Reshaping a minibinder for a DUF7660 protein

The target is a DUF7660 domain-containing protein from Enterobacterales, and the sequence shown may be just one domain of it.

Target sequence: MKDDFHPPIDLTKSPVRNKEDIVKLINFLANDVRESPNEWQNNDLPRYLEAMASWIEDMDGFYKNINRPEPNIDWAGLADILQAAKVYE

Starting binder, 92 residues: SYRERNEKAVKIASEGIEKYYNDPTLYPGFMIAVSPPKGKPKTFAEMSEEEIEENLKRLKEKFTEILKELKEKGDPRYDDAIKIAEEILSEI

In silico complex, binder last:
């Protein structure tokens, strides 16, 4: 079943393609947890951060399970974002 | 077998992933179907039969809850996602 590297999805359709998309997503999530906390498994900051760390540790399995390449993430940039969010107003 | 049921559920969930990757209301639910829980092997191929059976119970609980929430919203924009989730439940 391992076809000759024909991905099942259109490569031009990624979840987030630019800075503006990620800002919109983060604002949506912030509002969503405020308005619908009972729909969230991890609706407080410690639980959310712990889940994020666990996902990062395990995420290669997700991409393997759907037969897709793992995205190239700038981990240093992510680290700056997470730490800035602690103090930025 | 439990493995075949899980594989079918994953295949159907991949359809939801492809369709709803830009919809943060729906996408996380479909990600659950293809993401083994914390503390278990990262891929289904690495799981034992018992671990697969436990995963199917987990998915049944999650998708039952997701369907209830989507149906309660009463928004026809979710009709296709509801059908996909119902199809997943029918396999597990």
């Amino acid at each position: 079943m391992k076809d000759d590297f024909h991905p099942p999805i259109d490569l031009t359709k990624s979840p987030v393609r630019n800075k503006e998309d990620i800002v919109k997503l983060i604002n949506f999530l912030a509002n969503d947890v405020r308005e619908s906390p009972n729909e969230w498994q991890n609706n407080d900051l410690p639980r959310y951060l712990e889940a994020m760390a666990s996902w990062i540790e395990d995420m290669d399995g997700f991409y393997k399970n759907i037969n897709r390449p793992e995205p190239n993430i700038d981990w240093a940039g992510l680290a700056d974002i997470l730490q800035a969010a602690k103090v930025y107003e | 077998s439990y493995r075949e049921r899980n594989e079918k559920a994953v295949k159907i969930a991949s359809e939801g992933i492809e369709k709803y990757y830009n919809d943060p209301t729906l996408y996380p639910g479909f990600m659950i179907a293809v993401s083994p829980p914390k503390g278990k092997p990262k891929t289904f191929a690495e799981m034992s039969e018992e671990e697969i059976e436990e995963n199917l119970k987990r998915l049944k609980e999650k998708f039952t809850e997701i369907l209830k929430e989507l149906k309660e919203k009463g928004d026809p924009r979710y009709d296709d996602a509801i059908k996909i989730a119902e199809e997943i439940l029918s396999e597990i």

The site takes in the target's helical residues L25, F28, W55, F62 and I66, polar neighbours such as E39, D58, K64 and N65, and loop residues including P15 and R17. Every structure here, and every gain or loss, is a computational estimate rather than a measurement.

Changes are always in the binder, and the residues they touch belong to the target. Each design is compared with the working design, the best so far, which is initially the starting binder.

What happens with M31R, F44Y, E69N and K73Y? M31 lies against the target's W55 and F62, and F44 against N65. E69 sits near the like-charged E39, with which K73 forms a salt bridge. The set is predicted to be strongly deleterious, and no reliable complex emerges. Putting a charge into the aromatic patch and removing the salt bridge are both plausible costs.

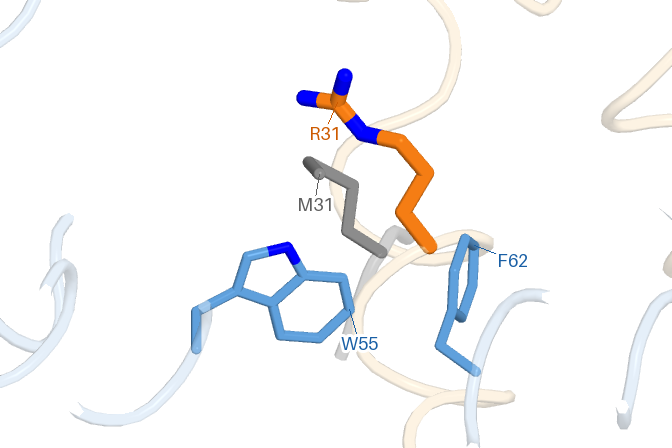
M31R beside target W55 and F62, with the old side chain gray, the new one orange and target residues blue. The close-ups each come from a single predicted structure, whose polar contacts are dashed; the description keeps to bonds found in a majority of the models.

How do E18L, K38F, F44H and K73A fare? E18 touches the target's I9, K38 hydrogen-bonds to S54, F44 rests on N65 and K73 pairs with E39. This design ranks far lower, with its placement uncertain. Neither phenylalanine nor alanine can reproduce lysine's polar bonds, which may contribute.

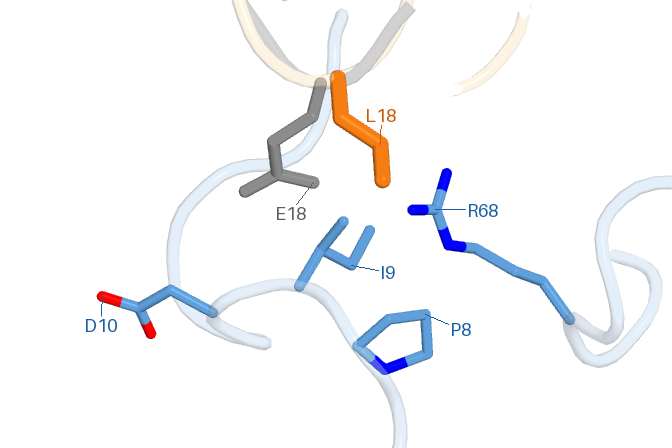
E18L, overlaid on the working design's pose, near target I9 and D10.

What about Y21R, P37S, K42P and E91Q? Y21 covers the target's K13, S14 and P15, while K42 touches D58 and forms a salt bridge with D60. P37 and E91 have no lasting contact. The combination is predicted to be damaging and yields no dependable pose. Arginine may be a poor substitute for a ring beside the target's positive K13 and R17.

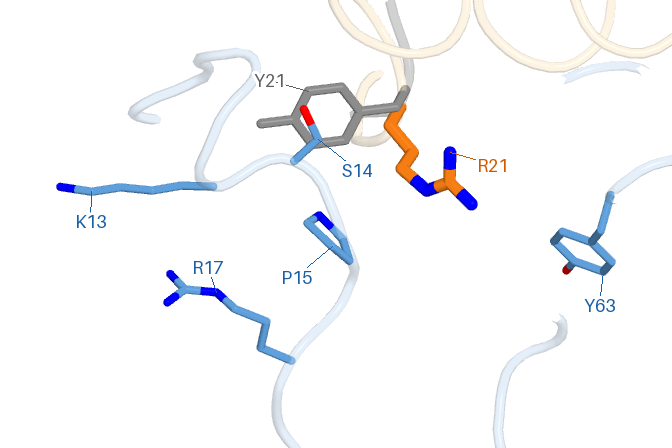
Y21R near target K13, S14, P15 and R17.

And if Y21R and K42P come with R5K and V34L? R5 has no steady partner, whereas V34 nestles against the target's F62 and I66 and bonds to N65 through the backbone. The design ranks lower, without a settled binding position. Leucine might crowd the valine's space, though the two repeated changes could equally be responsible.

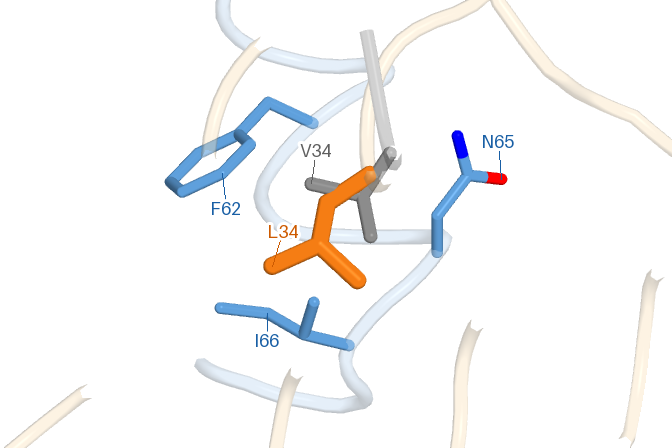
V34L beside target F62, N65 and I66.

What follows from Y21F, Y27F and K62L? Y21 lies along the target's K13 to P15, Y27 grazes F62, and the binder's K62 hydrogen-bonds to Q41. Together they are predicted to be highly damaging, leaving the complex unresolved. Each removes a polar group, so lost hydrogen-bonding capacity is a possible cause.

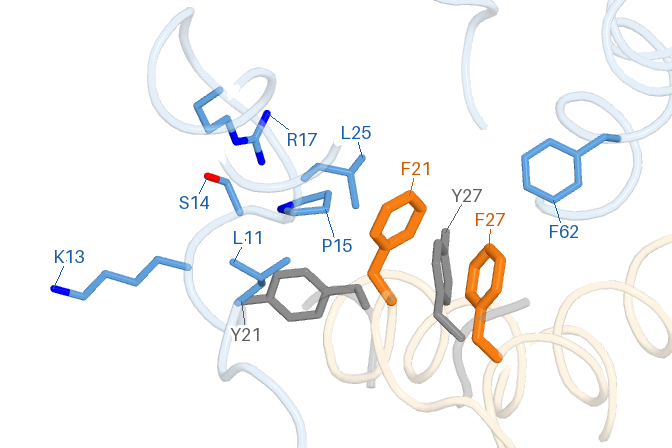
Y21F and Y27F with target P15, R17, L25 and F62.

Where do Y21F, Y27A, M31E and K38R lead? The old residues meet the target's P15 loop, the edge of F62, the W55 and F62 rings, and S54, respectively. The result ranks much lower and has no trustworthy pose. Glutamate, like arginine earlier, probably suits the aromatic surface less well than methionine does.

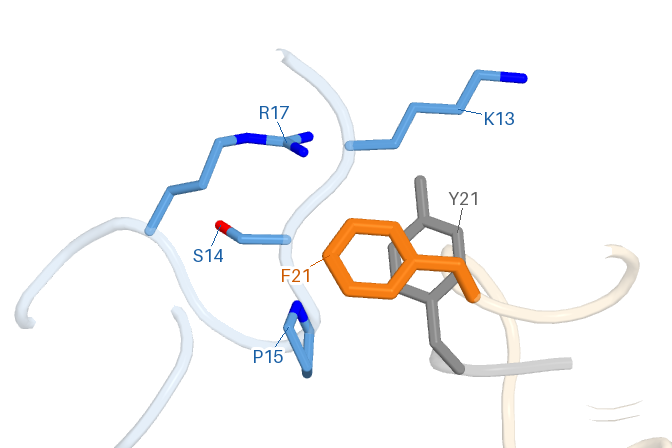
Y21F, overlaid on the working design's pose, near target K13, S14, P15 and R17.

What is the effect of P36K, K38L, K42R and E69A? P36 brushes the target's N65, K38 bonds to S54, K42 pairs with D60 and E69 is close to E39. The group is predicted to be strongly deleterious, and the binder finds no clear placement. Losing proline's rigidity may unsettle the binder's loop, outweighing any relief of repulsion at E39.

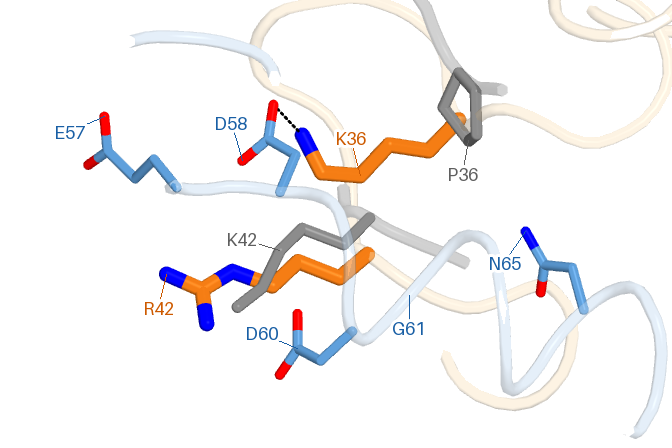
K42R and P36K near target D58, D60, G61 and N65.

How does the binder respond to V10I, Y21A, T43I and F44N? V10 skims the target's N65, Y21 covers the P15 loop, T43 touches K64 and F44 leans on N65. It ranks far lower, with no convincing complex. Removing both aromatic rings probably takes away much of the packing surface.

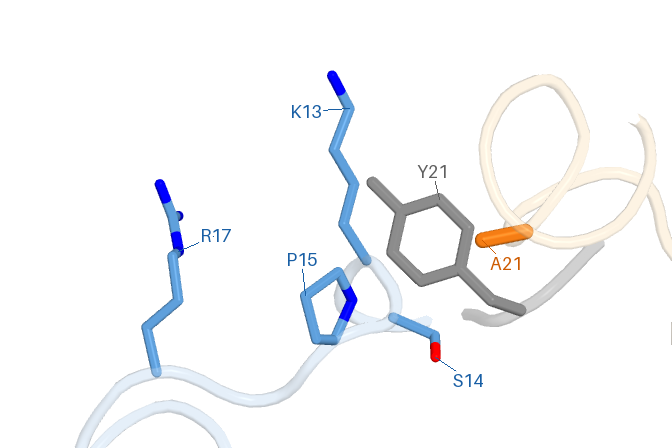
Y21A beside target K13, S14, P15 and R17.

What comes of G16A, I17L, A45S and F63Y? Of these, only I17 has a steady contact, with the target's F62. The set is predicted to be strongly beneficial and becomes the working design. L17 reaches I66 as well as F62, Y21 gains packing and a hydrogen bond with target R17, and F44 adds a backbone bond to N65. Leucine may fit this hydrophobic surface better, and alanine may steady the first helix, but their contributions cannot be separated.

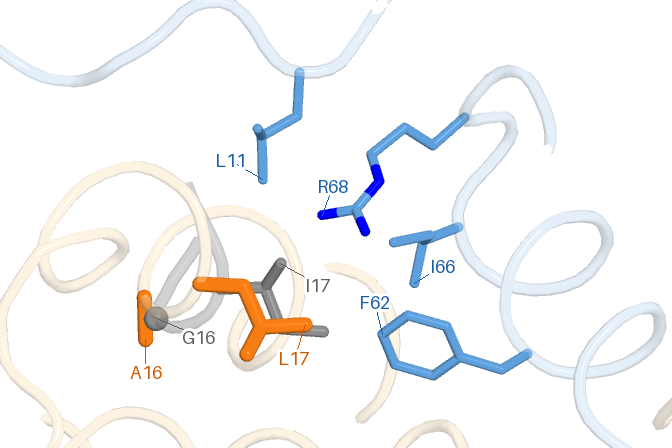
I17L and G16A near target L11, F62, I66 and R68.

What do N22K, D23S, T43V and F44L do? N22 hydrogen-bonds to the target's R17, D23 has no regular partner, and T43 and F44 lie against K64 and N65. This design ranks much lower and cannot be placed with confidence. Lysine may turn a hydrogen bond with R17 into repulsion, and the ring at binder position 44 is gone too.

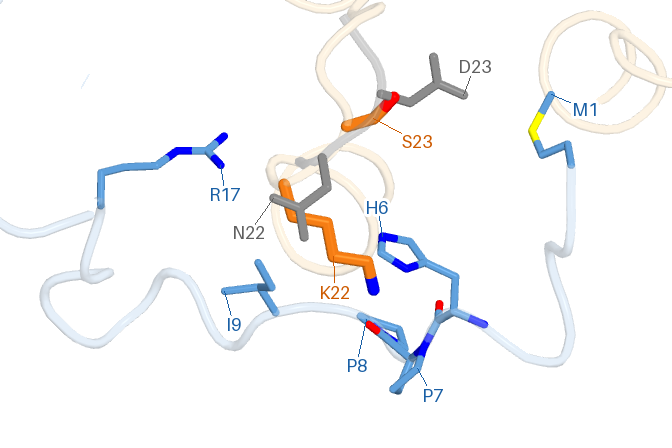
N22K and D23S, overlaid on the working design's pose, near target H6, I9 and R17.

What about A9V, S48T, E69R and A85I? E69 lightly touches the target's E39, and the others make no sustained contact. The combination is predicted to be advantageous and is carried forward. R69 lies against E39 and hydrogen-bonds to the backbone of target N38, while Y21 loses its bond to R17. A long, positive side chain plausibly suits this acidic spot, although the other changes may help from outside the interface.

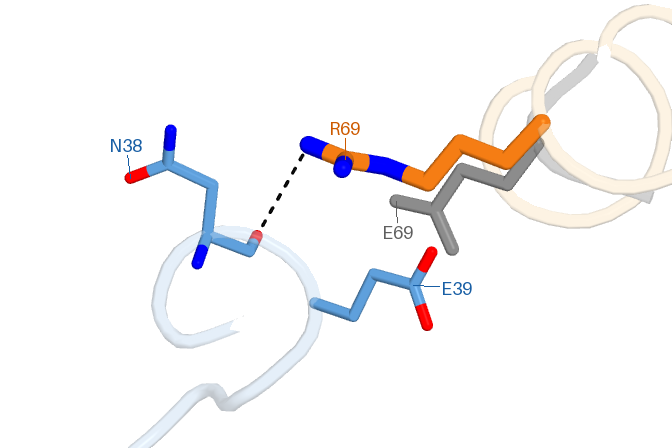
E69R beside target N38 and E39.

How do E18L, Y21F and F44M compare? E18 now has no steady contact, Y21 rests on the target's P15, and F44 both touches and backbone-bonds to N65. They are predicted to be highly damaging, with no reliable pose. The tyrosine hydroxyl or the flat ring at 44 may matter more than general hydrophobicity.

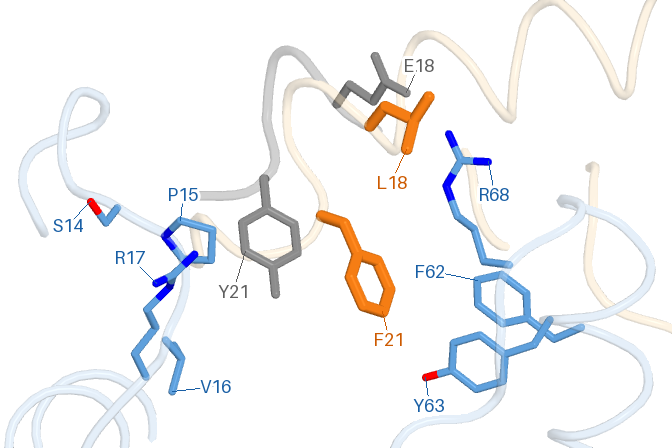
Y21F and E18L near target P15, R17, F62 and R68.

What happens with L17Q, P36Y, F44Q and K73R? L17 sits on the target's F62, P36 and F44 meet N65, and K73 pairs with E39. The design ranks far lower, and its docking is uncertain. Polar glutamines likely replace the leucine and phenylalanine packing poorly.

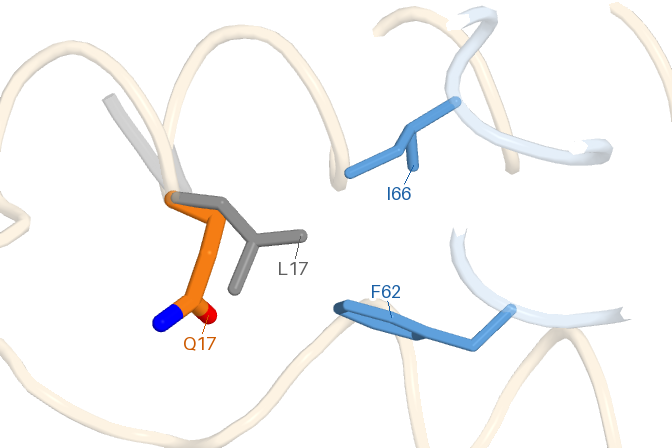
L17Q, overlaid on the working design's pose, beside target F62 and I66.

Where do T25D, Y27D, P36G and K73Y leave the binder? T25, Y27 and P36 graze the target's F28, F62 and N65, respectively, and K73 makes its salt bridge. The changes are predicted to be strongly deleterious, giving no credible complex. Acids beside aromatic rings, a looser loop and the missing positive charge could all contribute.

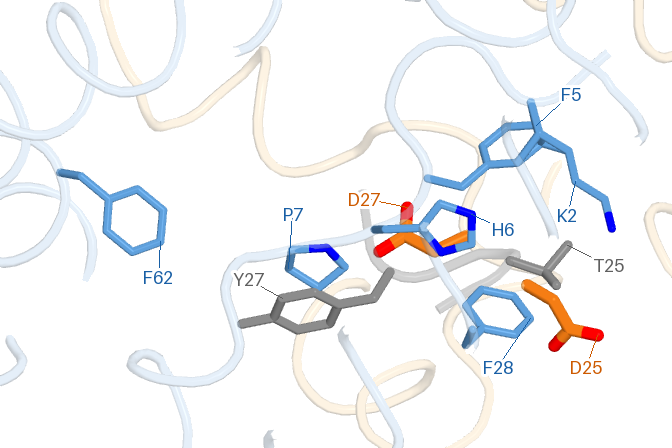
T25D and Y27D near target F5, F28 and F62.

What follows from Y21W, T25E, K42Y and F44D? Y21 touches the target's P15, T25 brushes F28 and F44 holds N65. K42 contacts D58, pairs with D60 and has hydrogen bonds with E57 and N65. This design ranks much lower. W21 and E25 keep their contacts, and P36 gains G61 and F62, but Y42 retains only D58 and D44 hardly reaches N65. The loosened hold on N65 is a likely cost.

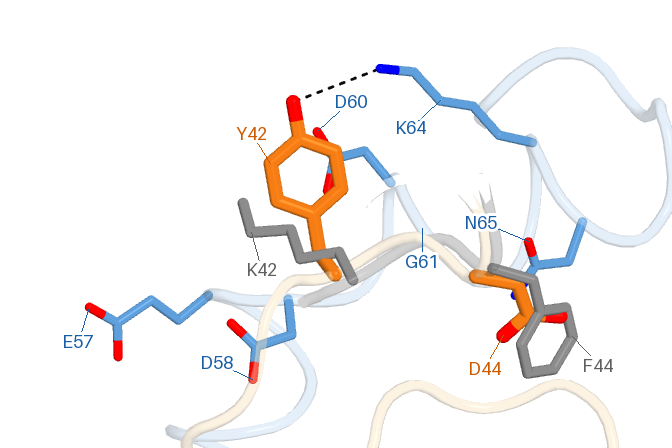
K42Y and F44D near target D58, D60, K64 and N65.

How do E18K, Y21E, K38Q and T43D fare? E18 has no steady partner, Y21 lies on the target's P15, K38 on S54, and T43 on G61 and K64. The set is predicted to be deleterious. Q38 hydrogen-bonds to S54, D43 forms a salt bridge with K64, and Y27 bonds to R68. However, E21 scarcely meets P15 and K42 loses its backbone bond to N65, losses that may outweigh the new polar contacts.

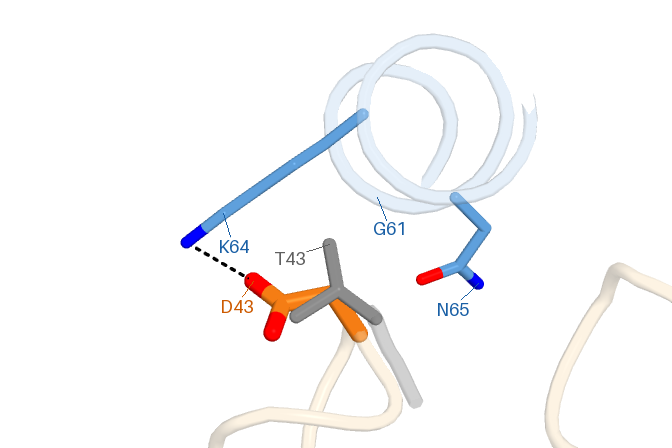
T43D beside target G61, K64 and N65.

What is the effect of E18R, Y27F, K42M and F44I? E18 lacks a regular contact, Y27 skims the target's F62, K42 bonds to E57, D60 and N65, and F44 rests on N65. The result ranks far lower. R18 brushes L11, F27 slips off F62, and M42 merely touches D60. I44 preserves both packing and the backbone bond, so the contacts do not fully explain the drop.

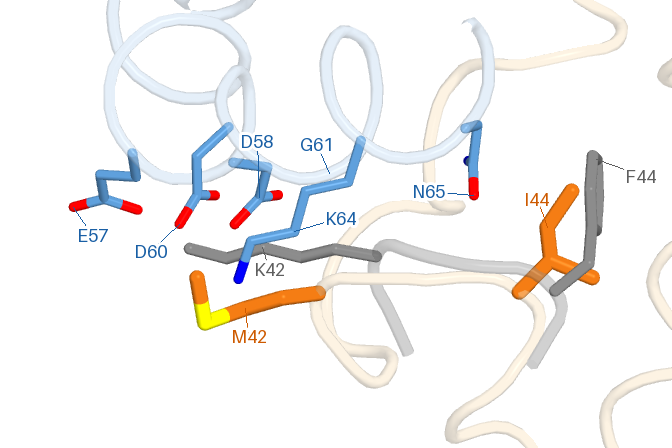
K42M and F44I near target E57, D58, D60 and N65.

What comes of G29I, K42P and T43A? G29 has no steady contact, K42 makes its polar bonds around the target's D60, and T43 touches G61 and K64. The trio is predicted to be beneficial and becomes the working design. I29 has no lasting target contact, P42 only grazes the surface and A43 keeps K64. Meanwhile, P36 settles onto D58 and F62, and E46 forms a salt bridge with K64. Proline may reshape the loop enough to offset lysine's lost bonds. K42P also appears in two lower-ranking designs, both with Y21R, so its value may depend on its company.

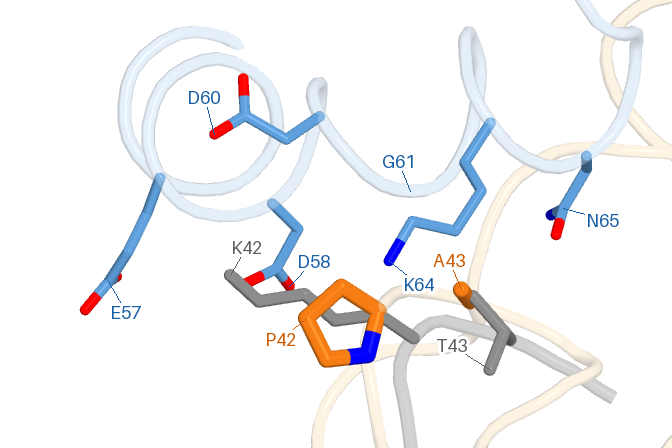
K42P and T43A near target D58, D60, G61, K64 and N65.

That design is the best overall, ranking far higher than the start with a confidently predicted interface. It carries A9V, G16A, I17L, G29I, K42P, T43A, A45S, S48T, F63Y, E69R and A85I.

Final binder: SYRERNEKVVKIASEALEKYYNDPTLYPIFMIAVSPPKGKPPAFSEMTEEEIEENLKRLKEKYTEILKRLKEKGDPRYDDAIKIIEEILSEI

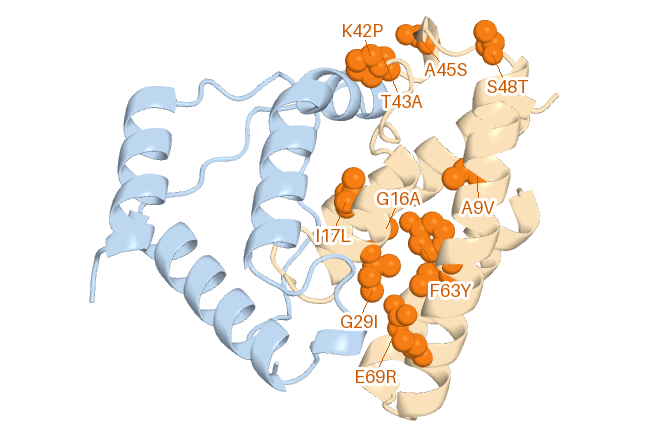
The final complex, with the target pale blue, the binder pale orange and side chains that differ from the start as orange spheres.

So what does this target want from a binder? The predictions favor a hydrophobic centre, with the binder's L17, M31 and V34 covering the target's W55, F62 and I66, P36 alongside, and P24 on L25 and F28. They also favor two aromatic residues, Y21 against the target's P15 and R17, and F44 against N65. Every design that replaces either ranks lower, although always with other changes present.

Around the rim, the favored binder side chains are polar and complementary: N22 for target R17, Y27 for R68, E46 for K64, K62 for Q41, and positive K73, possibly helped by R69, for E39. Binder position 42 can give up its salt bridge in a suitable loop. The predictions argue against charged or polar replacements in the hydrophobic centre, and against trading ring packing for extra polar bonds. Because no change is tested alone, these preferences remain inferences from combinations.